Fitting an antibody to an archaeal cyclophilin-like domain

How do you grip a surface that mixes positive charge, greasy side chains and exposed backbone? Charges invite salt bridges, but a buried charge must give up its water, and backbone hydrogen bonds demand precise geometry. That is the problem posed by this site on an archaeal cyclophilin TM1367-like domain-containing protein. Our binder is an antibody Fv, numbered sequentially along each chain.

Target: MNSDAGLVPITIELFSIGQINGHIIRYIAPHSADAIIDKIPFVLRGRFNFGPKKYWTLLGLGIHKGPNSKSRKHVERGDIVYNPKTDELIIVIENVEMPNKVNLIGKVSSNLELLLEAKNGLNTKILKKH

Starting heavy and light chains: VH: QVQLQESGAEVMKPGASVKISCKATGYSIIFFNMEWMKQRPGGGLEYIGEIQAVVGKPYYNEKFKGKATFTADTSSNTAYMQLSSLTSEDSAVYYCARLNEDDSYWGQGTTLTVSS VL: DIELTQSPATLSVTPGDSVSLSCRASQSVGKELHWYQQKSHEPPRLLIKYYTELASGIPSRFSGSGSGTDFTLSINSVETEDFGMYFCGQDYGYTYTFGGGTKLEIK

The two are predicted to dock like this:
């Protein structure tokens, strides 16, 4: 048994740019986290928030899960969050207050700065890392 | 410098099928989705749909399901749209485009004339 | 689908006039409203993205304003190169929709 079976390593591939490493945390928002894990691998187009670049949003995830008691508006650099209101996966670049409460489902471990090279519409792939 | 080059004008009879190509240069079509648009004479633009070429996944506007079929050949960096069972309603200029970003890129347009 | 209604259909002006073009959405599109210019026998060209941001290389005589459902493209002191078709387009609803266009013509 792995010492941390609640963490699922992933790669976030930014086409033409590079790969960001991170993991899904299964035990904070398990319904959202497990639904996302079951969809991996997937490719979605991403986009930044309006104004200063604070987060990268992957649209059209298709899991339709709700919030829980640990949902929060405050998110921090490197958080991977699920927005239950919009059904979107979000990678946080800088600390920010989200427009609504979101579910923390993971963390980036390296190469987050590569997101700043992306352009709106860029295909983004989520892969399990073995 | 991104460019989208479409195939040339087509004159077709009702009931036929046509395949329009869109060759991209300056980027790979696996990086961004390719959109397709229809513009009838004197009219506005209609979104037909898009293809996510990296996985070969099309999305069609409901109005065009069964009319349009999208494919892509990533080795030639070319997207395709086939229009089937042509009628006079299909006479239009067709554009491929790369939208959803700070810049937009459009093909030069392919004029399709369907006449008996 | 989100419908975009543009008015007027045609706008006849003399160079030097200032004009406003309207685009009304059937429901809120947030900031996801863009303006395109199309000259005769050319593909559309992005003028304004996110309803107020000038695209690269677009002259400052063009400006956009509005909110949610009601959007305006303004052209201060129309030049002869500005005539043609103008379209609004939106991508808020997971599909693109476009307005029917406004023809800006000289005279």
């Amino acid at each position: 048994m792995n010492s941390d079976a609640g963490l699922v390593p992933i790669t976030i591939e930014l086409f033409s740019i590079g790969q960001i490493n991170g993991h899904i945390i299964r035990y904070i928002a398990p319904h959202s986290a497990d639904a996302i894990i079951d969809k991996i691998p997937f490719v979605l187009r991403g986009r930044f928030n309006f104004g200063p670049k604070k987060y990268w949003t992957l649209l059209g995830l298709g899991i339709h899960k709700g919030p829980n008691s640990k949902s929060r508006k405050h998110v921090e650099r490197g958080d991977i969050v699920y927005n239950p209101k919009t059904d979107e996966l979000i990678i946080v670049i800088e600390n920010v207050e989200m427009p609504n409460k979101v579910n923390l489902i993971g963390k980036v471990s390296s190469n987050l700065e590569l997101l700043l090279e992306a352009k709106n519409g860029l295909n983004t792939k989520i892969l399990k890392k073995h | 410098q991104v460019q989208l080059q479409e195939s040339g004008a087509e004159v077709m009879k009702p009931g036929a099928s046509v395949k329009i190509s869109c060759k991209a240069t300056g980027y790979s079509i696996i990086f961004f989705n390719m959109e397709w648009m229809k513009q009838r004479p004197g009219g506005g633009l209609e979104y037909i749909g898009e293809i996510q070429a990296v996985v070969g996944k099309p999305y069609y506007n409901e109005k065009f399901k069964g009319k349009a079929t999208f494919t892509a050949d990533t080795s030639s960096n070319t997207a395709y749209m086939q229009l089937s069972s042509l009628t006079s309603e299909d006479s239009a200029v067709y554009y491929c485009a790369r939208l959803n970003e700070d810049d937009s890129y459009w093909g030069q347009g392919t004029t399709l004339t369907v006449s008996s | 689908d989100i419908e975009l209604t543009q008015s007027p259909a045609t706008l006849s002006v003399t160079p030097g006039d200032s004009v406003s073009l309207s685009c009304r959405a059937s429901q809120s599109v947030g900031k996801e409203l863009h303006w395109y210019q199309q000259k005769s026998h050319e593909p559309p060209r992005l003028l304004i993205k996110y309803y107020t941001e000038l695209a690269s290389g677009i002259p400052s005589r063009f400006s956009g304003s509005g909110s949610g459902t009601d959007f305006t493209l303004s052209i201060n002191s129309v030049e002869t190169e500005d005539f043609g078709m103008y379209f609004c387009g939106q991508d808020y609803g997971y599909t693109y929709t476009f307005g029917g266009g406004t023809k800006l013509e000289i005279k």

Every structure and binding change here is a computational prediction, not an observation. Each mutant is built from, and compared with, the best design so far: the baseline. Binder residues are marked heavy or light, and the others belong to the target.

1. Does heavy F31D/N100G/E101P loosen the hold? Heavy Phe31 rests on Phe15 and Ser16 and pairs backbones with Asn123. Heavy Asn100 grazes Asn120 and Gly121, while heavy Glu101 leans on Asn120. Prediction: yes, greatly. No reliable pose emerges. Losing a ring and changing the flexibility of CDR-H3 could both contribute.

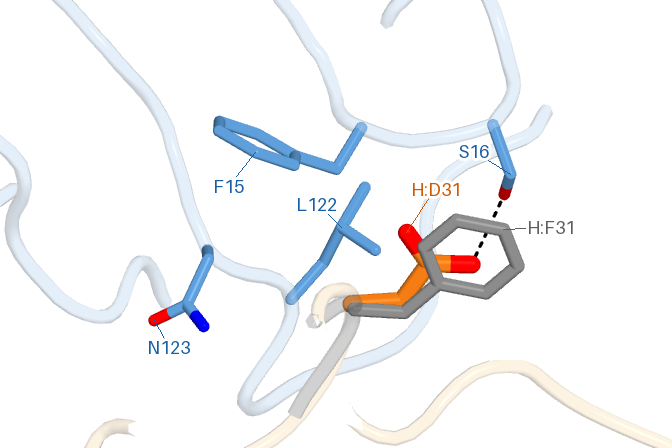
Heavy F31D near Phe15, Ser16 and Asn123, with the old side chain gray, the new one orange and target residues blue. Each close-up shows one of several predicted models, with close polar atoms joined by dashes; the description keeps to bonds found in a majority of the models.

2. Does predicted binding go down with heavy N33T/Q52W/D103Q? Heavy Gln52 sits against Val43, hydrogen-bonding to its backbone and to Asn123. Heavy Asn33 brushes Arg45 and Asn123, and heavy Asp103 brushes Lys119. Prediction: it falls sharply, leaving no trustworthy pose. Tryptophan may be too bulky to replace glutamine here, though no edit is isolated.

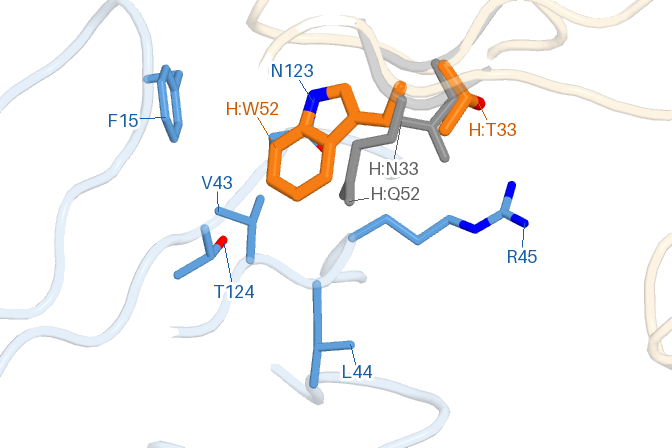
Heavy Q52W and N33T laid onto the earlier pose, near Val43, Arg45 and Asn123.

3. How does heavy F32R/D103E with light Y96F fare? Heavy Phe32 lies on Gly121 and Leu122, heavy Asp103 just reaches Lys119, and light Tyr96 skims Arg45. Prediction: far worse, with no dependable pose. One suspect is the arginine, which brings positive charge to a nonpolar contact near Lys119.

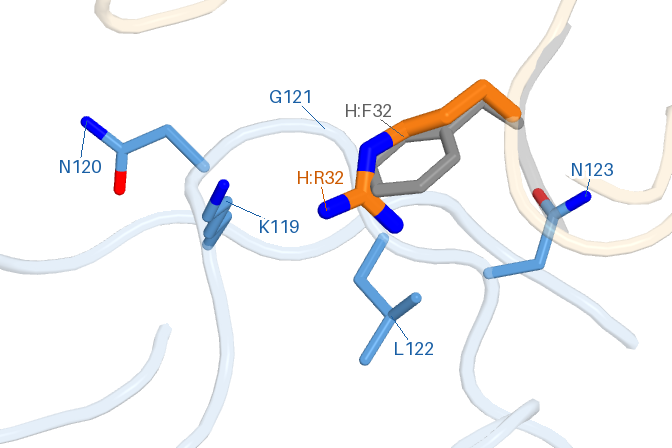
Heavy F32R laid onto the earlier pose, beside Lys119, Gly121 and Leu122.

4. How does heavy D103E with light K31Y affect the bound state? Heavy Asp103 grazes Lys119, and light Lys31 lies against Phe50. Prediction: it is stabilised, and both edits enter the baseline. Heavy Glu103 still only grazes Lys119. Light Tyr31 takes over the contact with Phe50, which light Glu32 stops touching. A ring may suit Phe50 better than a lysine does, but the edits share the credit.

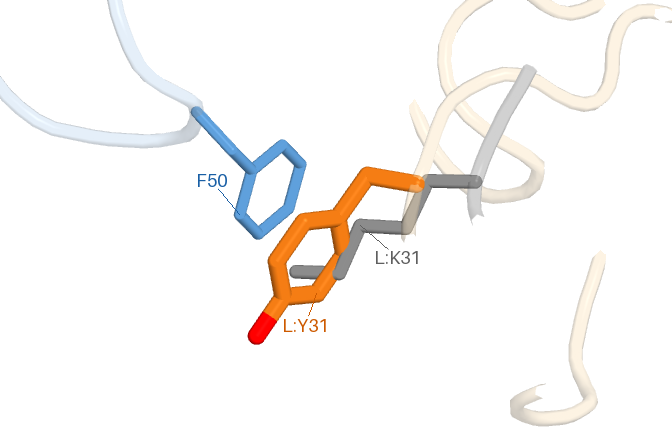
Light K31Y beside Phe50.

5. What is heavy F31D/N100G likely to do? Heavy Phe31 covers Phe15 and Ser16 and bonds to the Asn123 backbone, while heavy Asn100 skims Arg45, Asn120 and Gly121. Prediction: diminish binding. Heavy Asp31 keeps the backbone bond, touches Phe15 and hydrogen-bonds to Ser16. Heavy Asn33 gains a bond to Asn123, but heavy Gly100 makes no lasting contact. The new polar bonds probably cannot repay a lost ring and a floppier loop.

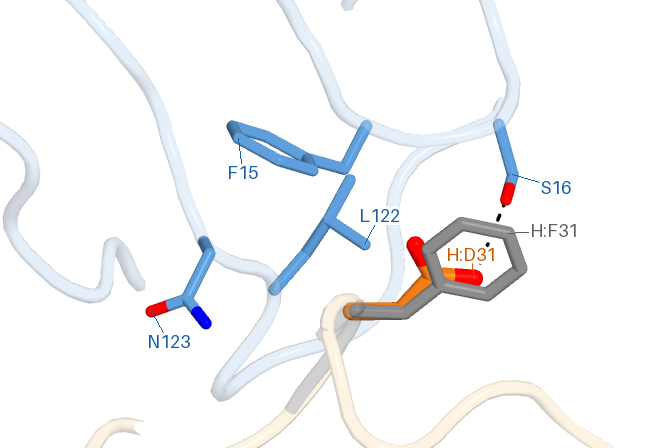
Heavy F31D among Phe15, Ser16 and Asn123.

6. Does heavy F31I/N33G weaken the modelled grip? Heavy Phe31 meets Phe15, Ser16 and the Asn123 backbone, and heavy Asn33 lightly touches Arg45 and Asn123. Prediction: yes, severely, and no reliable pose is found. Isoleucine may lack the flat shape needed, or glycine may loosen CDR-H1.

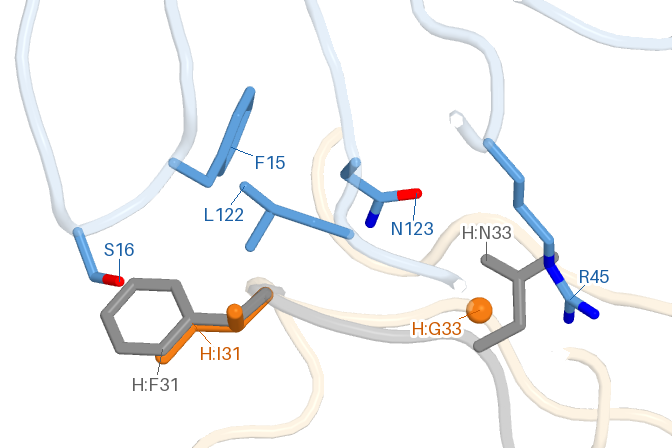
Heavy F31I and N33G near Phe15, Arg45 and Asn123.

7. Is binding expected to drop with heavy F32L and light Y94K? Heavy Phe32 rests on Gly121 and Leu122. Light Tyr94 contacts Leu59 and Gly60, hydrogen-bonding to the latter's backbone. Prediction: it drops steeply, with no convincing pose. Either missing ring could matter, as could adding lysine opposite a positively charged site.

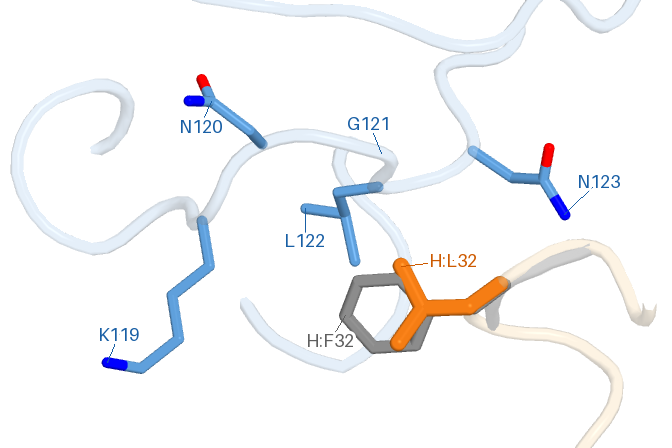
Heavy F32L beside Gly121 and Leu122.

8. How does light Y51F compare with the baseline? Light Tyr51 has no lasting contact with the target. Prediction: about equally, so it is not kept. The phenylalanine makes none either, suggesting that the hydroxyl contributes little.

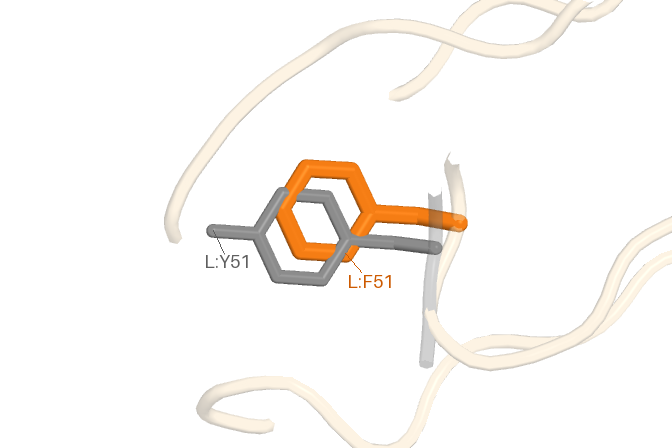
Light Y51F, with no target residue close enough to draw.

9. What impact does light E32Y have on the complex? Light Glu32 forms a salt bridge with Arg47. Prediction: it is stabilised, and this becomes the baseline. Light Tyr32 lies against Arg47, and heavy Glu101 picks up the salt bridge. The arginine seems to gain an aromatic neighbour without going short of a countercharge.

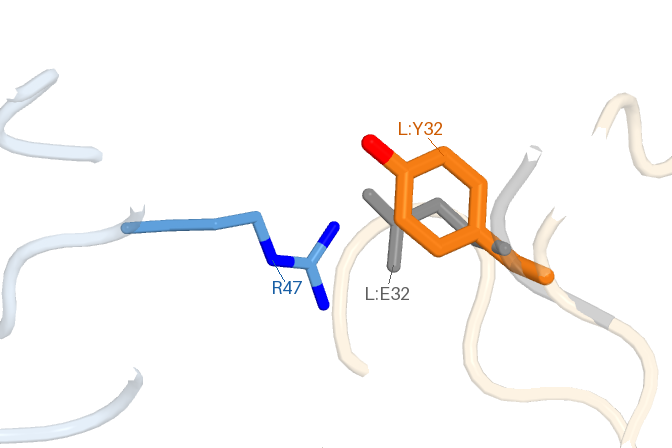
Light E32Y next to Arg47.

10. What should light Y94D do to binding? Light Tyr94 now nestles against Arg45, Arg47 and Leu59. Prediction: reduce it. Light Asp94 only brushes Arg45 and forms no salt bridge, so packing is apparently lost with nothing in return.

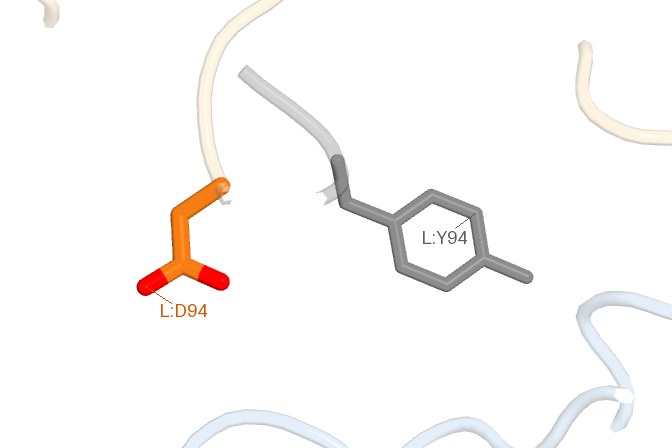
Light Y94D, with the old binder laid onto the new pose and no target residue close enough to draw.

11. Does heavy E50Y with light Y50W/G93L loosen the hold? Heavy Glu50 forms a salt bridge with Arg45. Light Tyr50 touches Phe50 and hydrogen-bonds to Asn120, and light Gly93 grazes Arg47. Prediction: no, it becomes firmer, and all three edits join the baseline. Heavy Tyr50 and heavy Asn33 press on Arg45, light Trp50 meets Phe50 without the Asn120 bond, and light Leu93 skims Arg47 and Leu59. Light Tyr92 gains a backbone bond to Arg47, while heavy Arg98 comes close to the like-charged Lys119. Broader packing plausibly outweighs the costs, though no single edit can claim the gain.

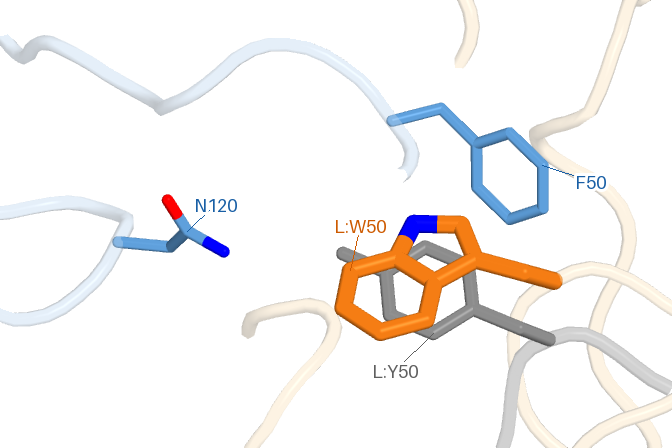
Light Y50W near Phe50 and Asn120.

12. Does computed binding decline with heavy E101Q and light Y31Q? Heavy Glu101 pairs with Arg47, and light Tyr31 rests on Phe50. Prediction: it stays about level, and the baseline stands. Heavy Gln101 hydrogen-bonds to Asn120, and light Gln31 still meets Phe50. Heavy Val54 loses Val43, and light Tyr94 stops packing on Gly121. The new bond may offset the lost salt bridge, and light 31 seems not to require a ring here.

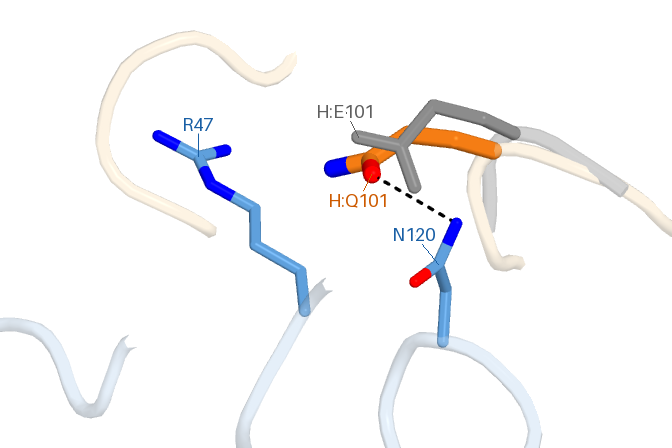
Heavy E101Q near Arg47 and Asn120.

13. How does heavy N33R/Y50E/N100Y fare? Heavy Asn33 and heavy Tyr50 flank Arg45, while heavy Asn100 sits against Asn120 and bonds to its backbone. Prediction: much worse. Heavy Arg33 puts positive charge against Arg45, and the restored heavy Glu50 finds no steady partner. Heavy Tyr100 hydrogen-bonds to Arg47 and touches Asn120 and Gly121. Meanwhile, heavy Phe32 loses Lys119, and light Tyr94 loses its Arg47 packing and Gly121 bond. Repulsion and crowding are plausible causes.

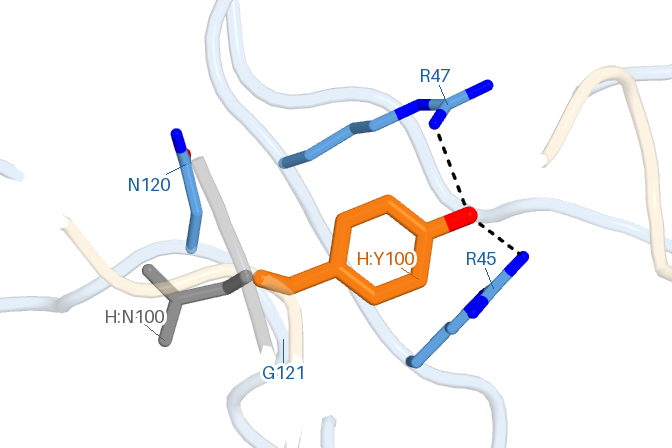
Heavy N100Y among Arg45, Arg47, Asn120 and Gly121.

14. How does heavy Q52L with light Y31L affect the bound state? Heavy Gln52 touches Val43 and bonds to its backbone and to Asn123, while light Tyr31 meets Phe50. Prediction: it is destabilised. Both leucines keep the packing, but heavy Leu52 cannot make glutamine's hydrogen bonds. That is the likelier cause, since light 31 has already tolerated losing its ring.

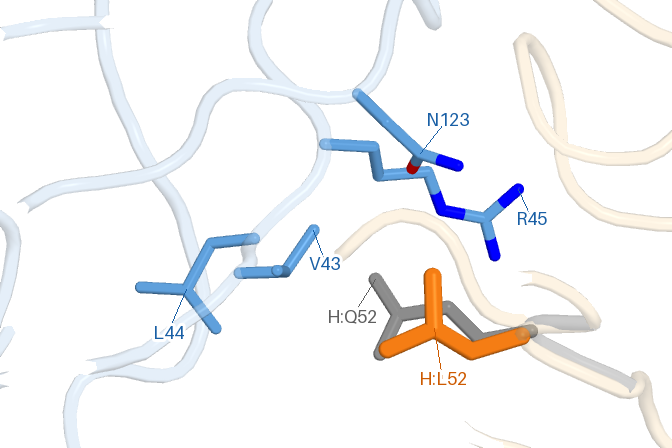
Heavy Q52L beside Val43 and Asn123.

15. What is heavy E35Y/N100Q/D102Y likely to do? Heavy Glu35 forms a salt bridge with Arg45. Heavy Asn100 and heavy Asp102 both hydrogen-bond to Asn120. Prediction: diminish binding greatly. Heavy Tyr35 offers Arg45 a hydrogen bond, heavy Gln100 only grazes Lys119 and Asn120, and heavy Tyr102 has no steady contact. Heavy Phe32 and heavy Arg98 both part from Lys119. Losing the countercharge for Arg45 along with the Asn120 bonds probably costs too much.

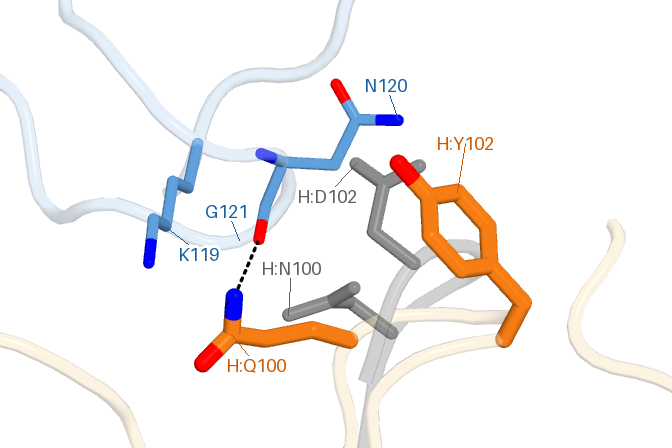
Heavy N100Q and D102Y near Lys119, Asn120 and Gly121.

16. Does heavy E101Q with light Y32F weaken the modelled grip? Both old residues engage Arg47, heavy Glu101 by a salt bridge and light Tyr32 by packing. Prediction: no, it is about unchanged, and neither edit is kept. Heavy Gln101 again bonds to Asn120, and light Phe32 stays on Arg47. Light Tyr94 gains a bond to the Gly46 backbone, while heavy Val54 loses Val43. At light 32, the ring seems to matter more than the hydroxyl.

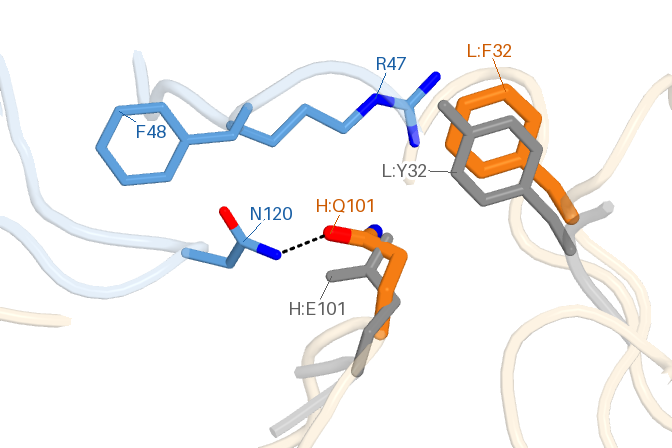
Heavy E101Q and light Y32F around Arg47 and Asn120.

17. On the current baseline, does predicted binding go down with light Y94D? Light Tyr94 contacts Arg45, Arg47, Leu59 and Gly121, bonding through its backbone to Arg45 and through its side chain to the Gly121 backbone. Prediction: no, it stays about level, and the baseline stands. Unlike in mutant 10, light Asp94 forms a salt bridge with Arg45, and it keeps the backbone bond and the Leu59 contact. Perhaps replacing heavy Glu50 has left Arg45 open to another acid.

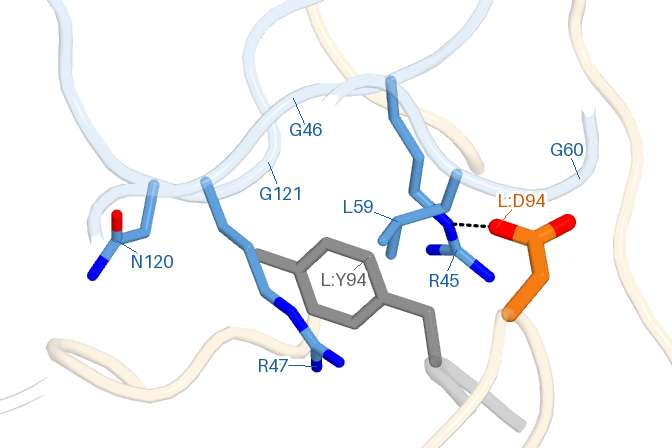
Light Y94D near Arg45, Arg47, Leu59 and Gly121.

The best design is mutant 11, carrying heavy E50Y/D103E and light K31Y/E32Y/Y50W/G93L. It has a confidently modelled interface and is predicted to bind far better than the start.

Final heavy and light chains: VH: QVQLQESGAEVMKPGASVKISCKATGYSIIFFNMEWMKQRPGGGLEYIGYIQAVVGKPYYNEKFKGKATFTADTSSNTAYMQLSSLTSEDSAVYYCARLNEDESYWGQGTTLTVSS VL: DIELTQSPATLSVTPGDSVSLSCRASQSVGYYLHWYQQKSHEPPRLLIKWYTELASGIPSRFSGSGSGTDFTLSINSVETEDFGMYFCGQDYLYTYTFGGGTKLEIK

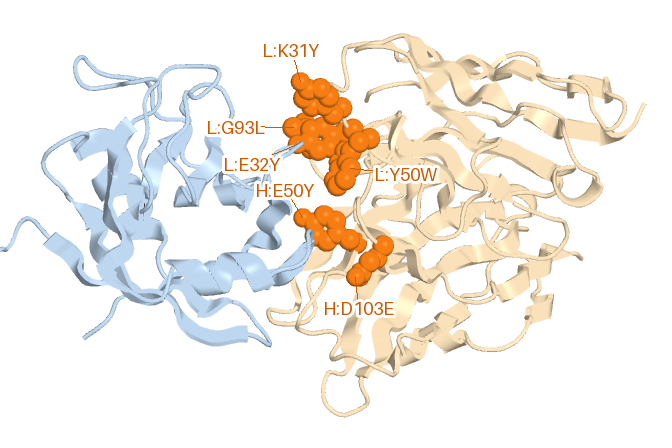
The final complex, with the target pale blue, the binder pale orange and side chains that differ from the start as orange spheres.

So what does this target want? The predictions favor giving its strand arginines both rings and acids. Arg45 takes heavy Tyr50 and heavy Glu35. Arg47 takes a ring at light 32 and heavy Glu101, although glutamine can stand in for that acid. Light Tyr94 spans both arginines, and aspartate matches it only in the setting where a salt bridge forms. Phe50 is covered by light Trp50 and the more forgiving light 31.

Elsewhere, the predictions favor keeping heavy Phe31 on Phe15 and heavy Phe32 on Gly121 and Leu122. They also favor polar partners: heavy Gln52 for the Val43 backbone and Asn123, heavy Asn100 and heavy Asp102 for Asn120, and heavy Glu103, which forms a salt bridge with Lys119 in the final model. Avoid adding positive charge near Arg45 or Lys119, stripping those heavy-chain rings, or disrupting the hydrogen bonds at heavy 52 and 100. These cautions come from combined edits, so each is an inference.